# Side-chain substitutions in a minibinder against a Strongyloidea initiation factor subunit 2 family protein

Target sequence: MVYALETRPYNQGVRLTATELRHSNVPFKIITDSMAAWTMKTHEVDAVLVGADQVTLNGDTANKIGTYMLAVLANYHSIPFYPVVPITSINLSRQTGDDIPIEERPAKEMLCVNGKCFGKDGIFVGSEDTPVWNPAFDVTPAELITKIITDRGNFTPAELKENIH

Starting binder: SEEREARRARLRRLKRRLDDIIRSGGEDSEEELEDLAIEIIAMLMDPDIDDEERAEFQELLSEVLRLMSEDRVIIVRPYNR

Backbone model:
Amino acid sequence: MVYALETRPYNQGVRLTATELRHSNVPFKIITDSMAAWTMKTHEVDAVLVGADQVTLNGDTANKIGTYMLAVLANYHSIPFYPVVPITSINLSRQTGDDIPIEERPAKEMLCVNGKCFGKDGIFVGSEDTPVWNPAFDVTPAELITKIITDRGNFTPAELKENIH
Amino acid sequence: SEEREARRARLRRLKRRLDDIIRSGGEDSEEELEDLAIEIIAMLMDPDIDDEERAEFQELLSEVLRLMSEDRVIIVRPYNR
Repeated sequence: MVYALETRPYNQGVRLTATELRHSNVPFKIITDSMAAWTMKTHEVDAVLVGADQVTLNGDTANKIGTYMLAVLANYHSIPFYPVVPITSINLSRQTGDDIPIEERPAKEMLCVNGKCFGKDGIFVGSEDTPVWNPAFDVTPAELITKIITDRGNFTPAELKENIH
Repeated sequence: SEEREARRARLRRLKRRLDDIIRSGGEDSEEELEDLAIEIIAMLMDPDIDDEERAEFQELLSEVLRLMSEDRVIIVRPYNR
């Protein structure tokens, strides 16, 4: 069974993965990011797979906000955690994730909900001027990563320097 | 393309691994089925696959998951580009 994560604030998991899987015979369910820990506790979870935008040479992994939380949760539950990237997303010039700039996104992404039942403009779930902190990405430290799955093989963070040119 | 051909070669190898599990009668197959499912999901997370490739990998994944215990879960956070 595949449990696909809904991704706040964009709900990208529901909009993209669910549409693709709905037209297939793949058994799946959608969960929210906040349901991940309970799922790991109450189900036999074999693995957590995440996409990644960038992997540094030591294996630190930058991805959509919420990825670091999943890595912490997976580690607590002794579940393997796998970033999945093409080899070209491994940044040979960056040694660690400390130097990765993290973009902050507009508050409307958090405060406004869109969908058919909300009309074309959506609705605000609070005051439009509510102060927010909306980082687009986080960085998962290599120590929480079981292996990085690539199109050229699967490597522990320690193996990246030796196997990536 | 070279990458498309590589993905098709991977698909053929994955199908063969599944066929081998089925022929063996499934002893100790749960771990191998999990590994297959992980690899197939990783292929589906590639933003460059086309609709035909996606359908083939999805069909293979549904077959692998049908053979696994219903209680087994893989959590996926899709790569959104």

The target is an initiation factor subunit 2 family protein from Strongyloidea, and the binder has 81 residues in three helices and a C-terminal strand. In the starting complex, that strand lies between target segments M1 to L5 and E44 to G51 and hydrogen-bonds to both backbones. Binder helix 2 rests on target A47, L49, V50 and V84, while helix 3 covers target E20 and S24 to P27.

All complexes described here are models, and every binding outcome is predicted from them rather than measured. Each variant is made from the best design so far, called the template, and compared with it. Target residues are labelled as such, and all others belong to the binder.

## 1. M45->Y + L61->M + N80->L

This variant comes out far behind the starting design in the prediction. In the template, M45 on helix 2 lies against target L49, V50 and V84, L61 on helix 3 touches target V26, and N80 in the tail hydrogen-bonds to target Q12. Tyrosine may be too bulky for the first site, and leucine cannot make the asparagine's side-chain bond. The variant has no reliable placement on the target, however, so neither idea can be checked.

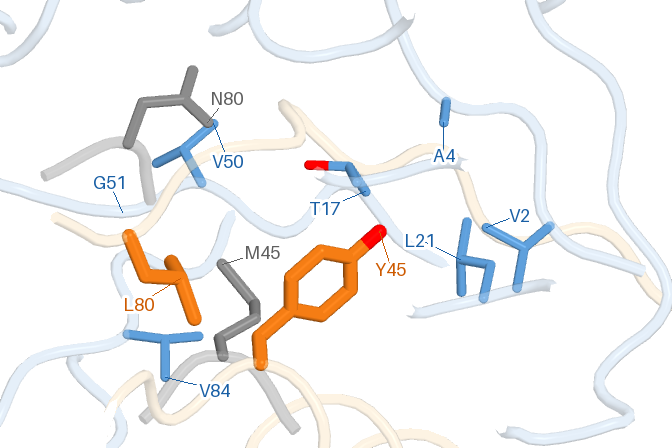
M45->Y and N80->L are shown with target T17, L21, V50 and V84, with old side chains gray, new ones orange and target residues blue. Each close-up shows one of several predicted models, with close polar atoms joined by dashes; some don't hold up in repeat predictions, and the text doesn't count them.

## 2. R72->H + N80->H

The prediction puts this pair far behind the template. R72, just before the strand, forms salt bridges with target E44 and D46, which a mostly neutral histidine is unlikely to keep. The second histidine replaces the partner of target Q12. The model finds no dependable binding position, leaving the responsibility of each substitution open.

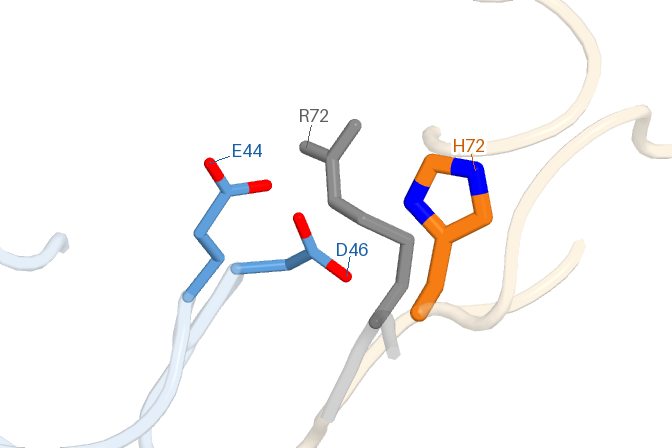
R72->H is shown beside target E44 and D46.

## 3. L65->F + R72->H + V73->S

These substitutions come out ahead in the prediction, and the variant becomes the template. L65 on helix 3 touches only target P27, whereas the larger F65 also reaches target M1, V2 and V26. H72 gives up the salt bridges but hydrogen-bonds to target D46 and retains the backbone bond to target M1. At the start of the strand, S73 loses valine's packing with target H43 and V45, touches target M1 and adds a hydrogen bond to the backbone of target E44. N80 loses its bond to target Q12.

Broader nonpolar coverage and new polar bonds plausibly both help. Since R72->H also appears in variant 2, histidine here is evidently acceptable in some combinations.

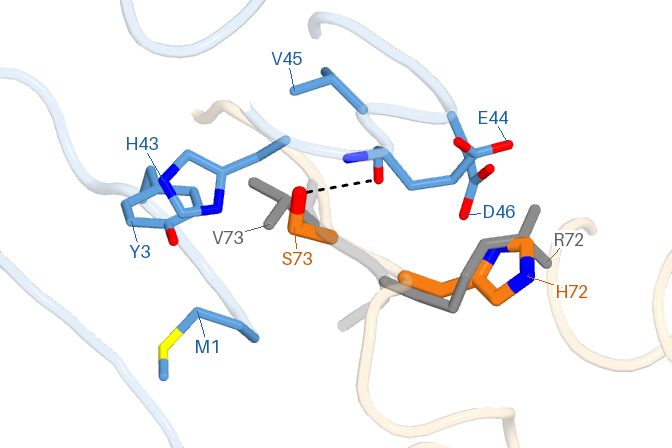
V73->S and R72->H are shown with target M1, Y3, H43, E44, V45 and D46.

## 4. R10->W + F65->W

The double tryptophan variant falls behind in the prediction. R10 on helix 1 only grazes target T150 and D151, while W10 lies against both and against target I149. W65 keeps target M1, V26 and P27 but loses target V2, and nearby S62, H72 and S73 each shed some packing. The larger ring may fit less well where helix 3 meets the strand, although the loss of positive charge near target D151 could also matter.

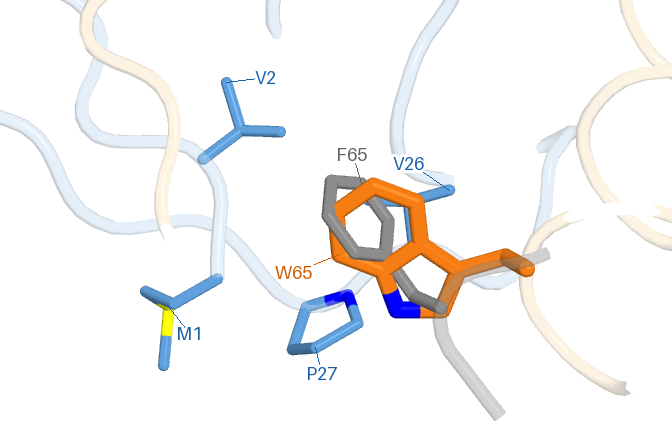
F65->W is shown with target M1, V2, V26 and P27.

## 5. S73->R + R77->E

In the prediction, this variant comes out behind the template. R73 reaches target H43 but loses serine's hydrogen bonding to the backbone of target E44. R77, just past the strand, forms a salt bridge with target D33 and bonds to the backbone of target K64 and I65. E77 loses these interactions, although it hydrogen-bonds to target N63 and T67. F65 also leaves target M1 and V2. An acid may be unwelcome near target D33, but its effect cannot be separated from the disturbance at the other end of the strand.

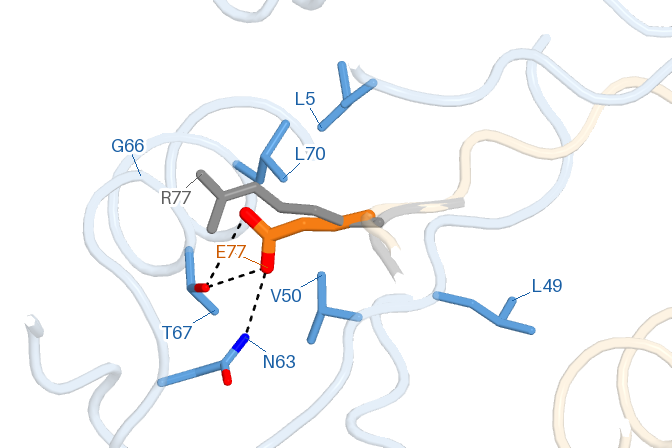
R77->E is shown with target L5, V50, N63, T67 and L70.

## 6. I74->L + I75->K

Changing these adjacent strand residues leaves the variant far behind in the prediction, without a credible docked arrangement. In the template, I74 pairs with the backbone of target M1 and Y3. I75 pairs with target A47 and L49, and its side chain sits among target L5, T39, M40, V45 and V48. Lysine would put a charge into this largely nonpolar pocket, which makes it the more likely cause.

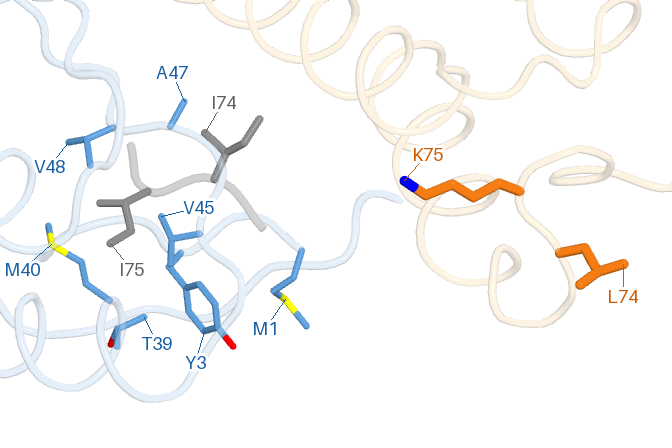
I75->K and I74->L, laid onto the earlier design's pose, are shown with target M1, Y3, T39, M40, V45, A47 and V48.

## 7. H72->Y + V76->L

This combination finishes far behind in the prediction. Y72 loses histidine's hydrogen bond to target D46 and its packing with target E44. L76, in the strand, keeps valine's contact with target V2 and its backbone bonds to target Y3 and L5, and additionally touches target L49. Elsewhere, I38 leaves target A47 and F65 leaves target M1. The larger side chains may displace the helices, and leucine generally favors a strand less than valine does, but the contacts only partly explain so large a drop.

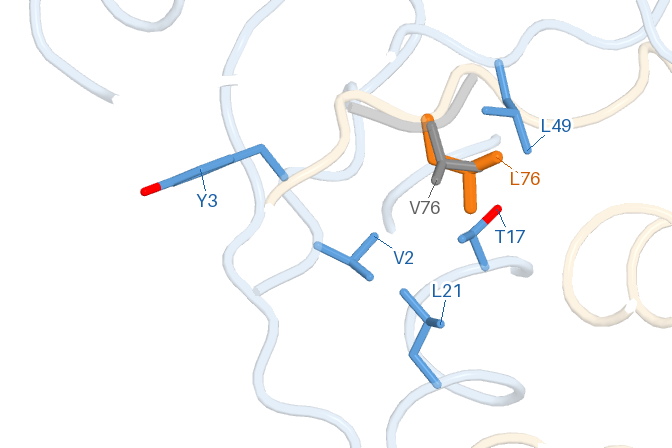
V76->L is shown with target V2, Y3, T17, L21 and L49.

## 8. I41->W + R77->W

The variant comes out far behind in the prediction. I41 on helix 2 touches only target L49, whereas W41 extends to target T17, E20 and L21. W77 packs widely, including against target L5, T7 and L70, but loses the salt bridge to target D33 and the bonds to the backbone of target K64 and I65. Meanwhile, M45 loses its hold on target L49, V50 and V84. The large rings appear to gain their contacts by pushing helix 2 off this hydrophobic patch.

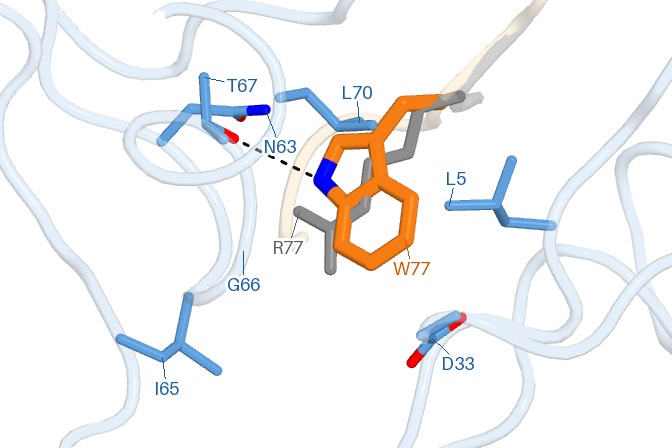
R77->W is shown with target L5, D33, N63, I65, G66, T67 and L70.

## 9. E34->V + I41->A + N80->H

Here the prediction puts the variant ahead, and it is carried forward as the template. E34 on helix 2 places a negative charge beside target D46, and V34 keeps the contact without that repulsion. A41 largely withdraws from target L49, while neighboring A42 gains target I149. N80, which in this template bonds to target D53 and touches target K64, gives way to a histidine that lies against target Q12 and L16 and hydrogen-bonds to target T17.

Relief of charge repulsion is a reasonable explanation, though no substitution is isolated. N80->H, also present in variant 2, again shows how much the accompanying changes matter.

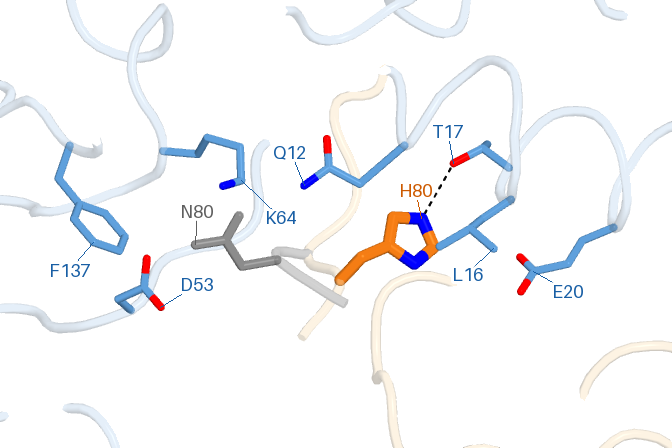
N80->H is shown with target Q12, L16, T17, D53 and K64.

## 10. V34->I + L61->V + I74->L

These conservative substitutions come out behind in the prediction. I34 touches target D46 just as valine does. L74 preserves the backbone pairing but shifts its side chain from target V2 to target A47. The shorter V61 scarcely reaches target V26, and R54 and Q58 lose contacts with target E20 and V26, suggesting that helix 3 is less well seated. The complex still forms with L74, which supports suspicion of K75 in variant 6.

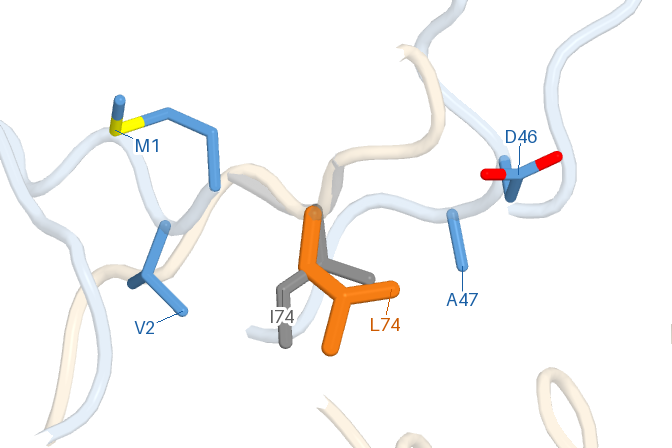
I74->L is shown with target M1, V2, D46 and A47.

## 11. A42->L + L61->G + D71->G

The prediction leaves this variant far behind. L42 adds target L49 to alanine's contacts with target V84 and I149, and loop position 71 stays at the fringe of target E44. G61 all but abandons target V26, as do Q58 and S62. Glycine removes a nonpolar side chain and tends to destabilize helices, so a loosened helix 3 is plausible, consistent with variant 10. Crowding by L42 may contribute as well.

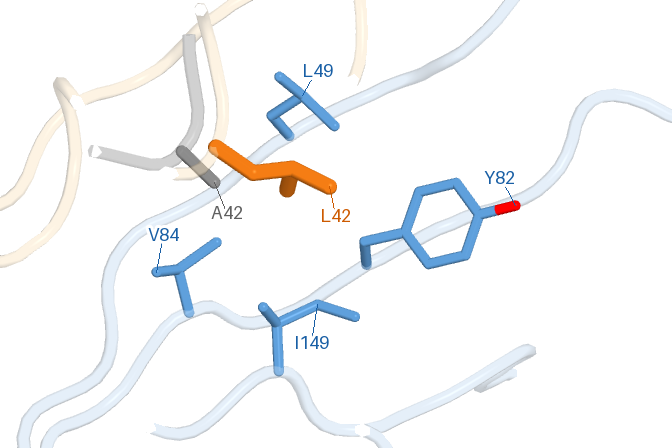
A42->L is shown with target L49, Y82, V84 and I149.

## 12. V34->G + A42->V + R54->N

This variant also trails far behind in the prediction. G34 no longer holds contact with target D46, and N54 on helix 3 loses arginine's packing and salt bridge with target E20. V42 touches target V84 and I149, as alanine does. S73 loses some hydrogen bonds at the start of the strand, and E70 comes close to the like-charged target E44. All three new residues favor helices less than those they replace, which may compound the lost contacts.

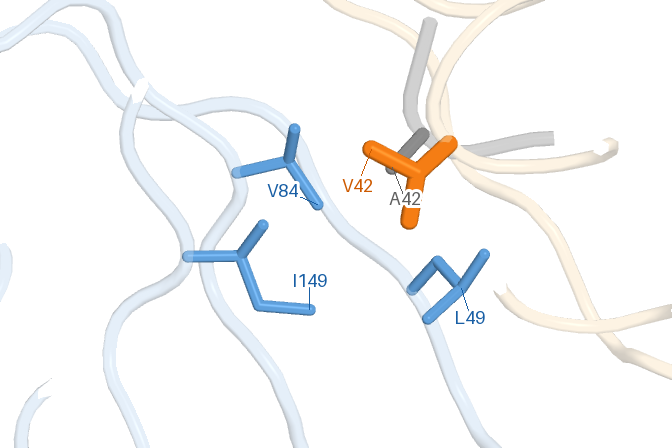
A42->V is shown with target L49, V84 and I149.

## 13. I40->A + R77->G

The variant comes out ahead in the prediction and replaces the template. Position 40 on helix 2 has no lasting target contact with either residue. G77 surrenders arginine's packing with target L5, V50, K64 and L70 and its hydrogen bonds around target K64 to T67, keeping only a backbone bond to target L49. P78 now takes over the backbone bond to target G51 and touches target T7, while I74 reaches target L49.

Glycine may let the end of the strand settle in a way that arginine, glutamate and tryptophan do not. An indirect benefit from A40 remains possible. Either way, a long list of contacts does not make R77 indispensable.

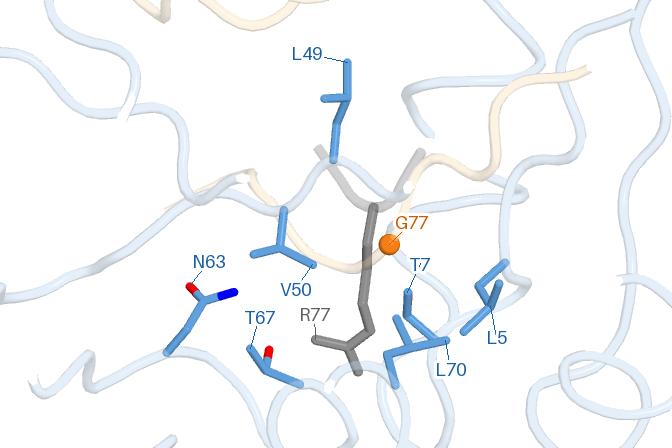
R77->G is shown with target L5, T7, L49, V50, N63, T67 and L70.

## 14. M45->I + D46->H

The prediction places this pair ahead, making it the new template. I45 retains methionine's contacts with target L49, V50 and V84 using a less flexible side chain. In the loop after helix 2, binder D46 has no persistent partner, whereas H46 lies against target V84, P86 and D151 and hydrogen-bonds to the last of these. Helix 1 also engages, with E2 and E3 forming salt bridges to target R152. Replacing an acid near target D151 probably helps this edge close, although I45 may share the credit.

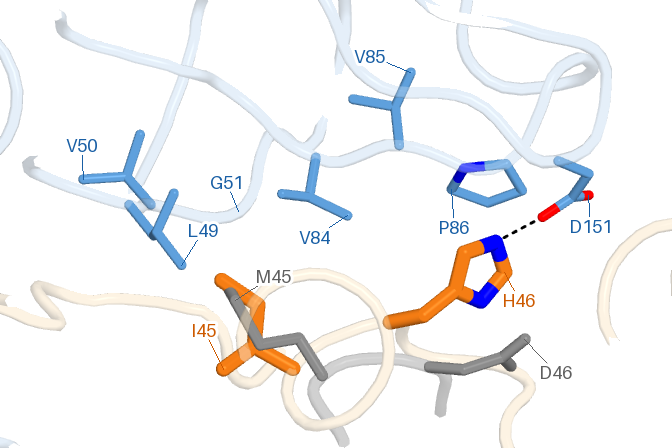
M45->I and D46->H are shown with target L49, V50, V84, P86 and D151.

## 15. F65->Y + V76->A

This variant comes out about level in the prediction, so the template stays. Y65 keeps target M1 and P27 but loses target V2. A76 trades target V2 for target A4 and preserves the backbone bonds to target Y3 and L5. Unless the two effects cancel, position 76 appears to depend more on its backbone than on side-chain bulk.

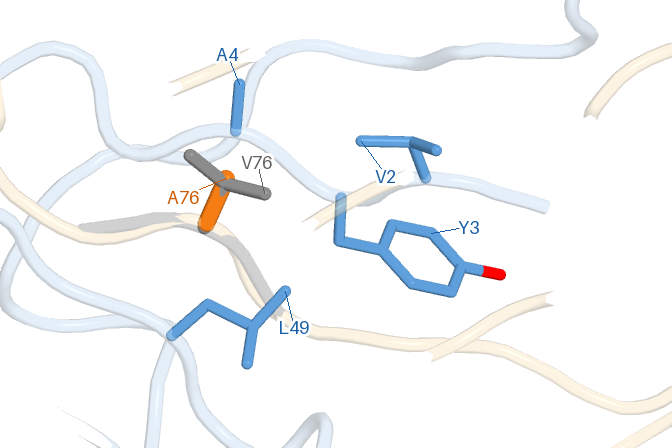
V76->A is shown with target V2, Y3, A4 and L49.

## Final design and preferences of the site

The best design is variant 14, which comes out far ahead of the start in the prediction and has a confidently modelled interface. It carries E34->V + I40->A + I41->A + M45->I + D46->H + L65->F + R72->H + V73->S + R77->G + N80->H.

Final binder: SEEREARRARLRRLKRRLDDIIRSGGEDSEEELVDLAIEAAAMLIHPDIDDEERAEFQELLSEVFRLMSEDHSIIVGPYHR

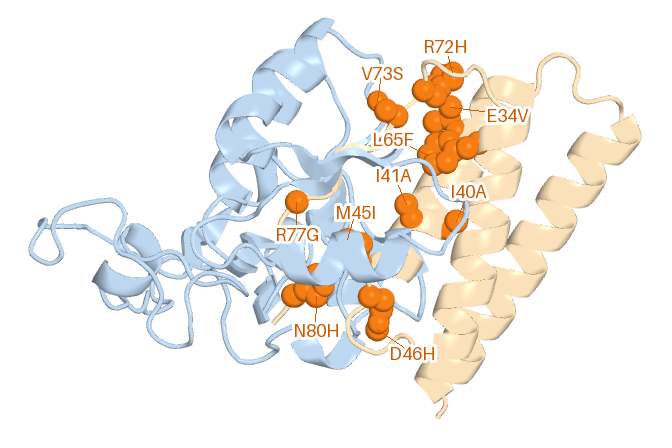
The whole final complex is shown with the target pale blue, the binder pale orange and side chains that differ from the start as orange spheres.

The predictions favor an interface built around backbone pairing from positions 72 to 78, with nonpolar I75 seated among target T39, M40, V45 and V48. H72 and S73 supply hydrogen bonds at target E44 and D46, valine or alanine serves at 76, and glycine suits 77. H80 makes no persistent contact in the final model, so its role is uncertain.

On helix 2, the favored pattern is neutral V34 beside target D46, alanines at 41 and 42, and aliphatic I45 on target L49, V50 and V84. Helix 3 contributes R54 and Q58 at target E20, L61 on target V26, and an aromatic ring at 65 over target M1 and P27. H46 and the charged residues of helix 1 complement target D151 and R152.

Because the substitutions come in groups, the cautions are inferences. The predictions disfavor acids near the target's acidic residues, a charge at 75, shorter side chains at 54 and 61, glycine within the contacting helices, and bulky rings at 41, 45 or 77, even where added bulk brings new contacts.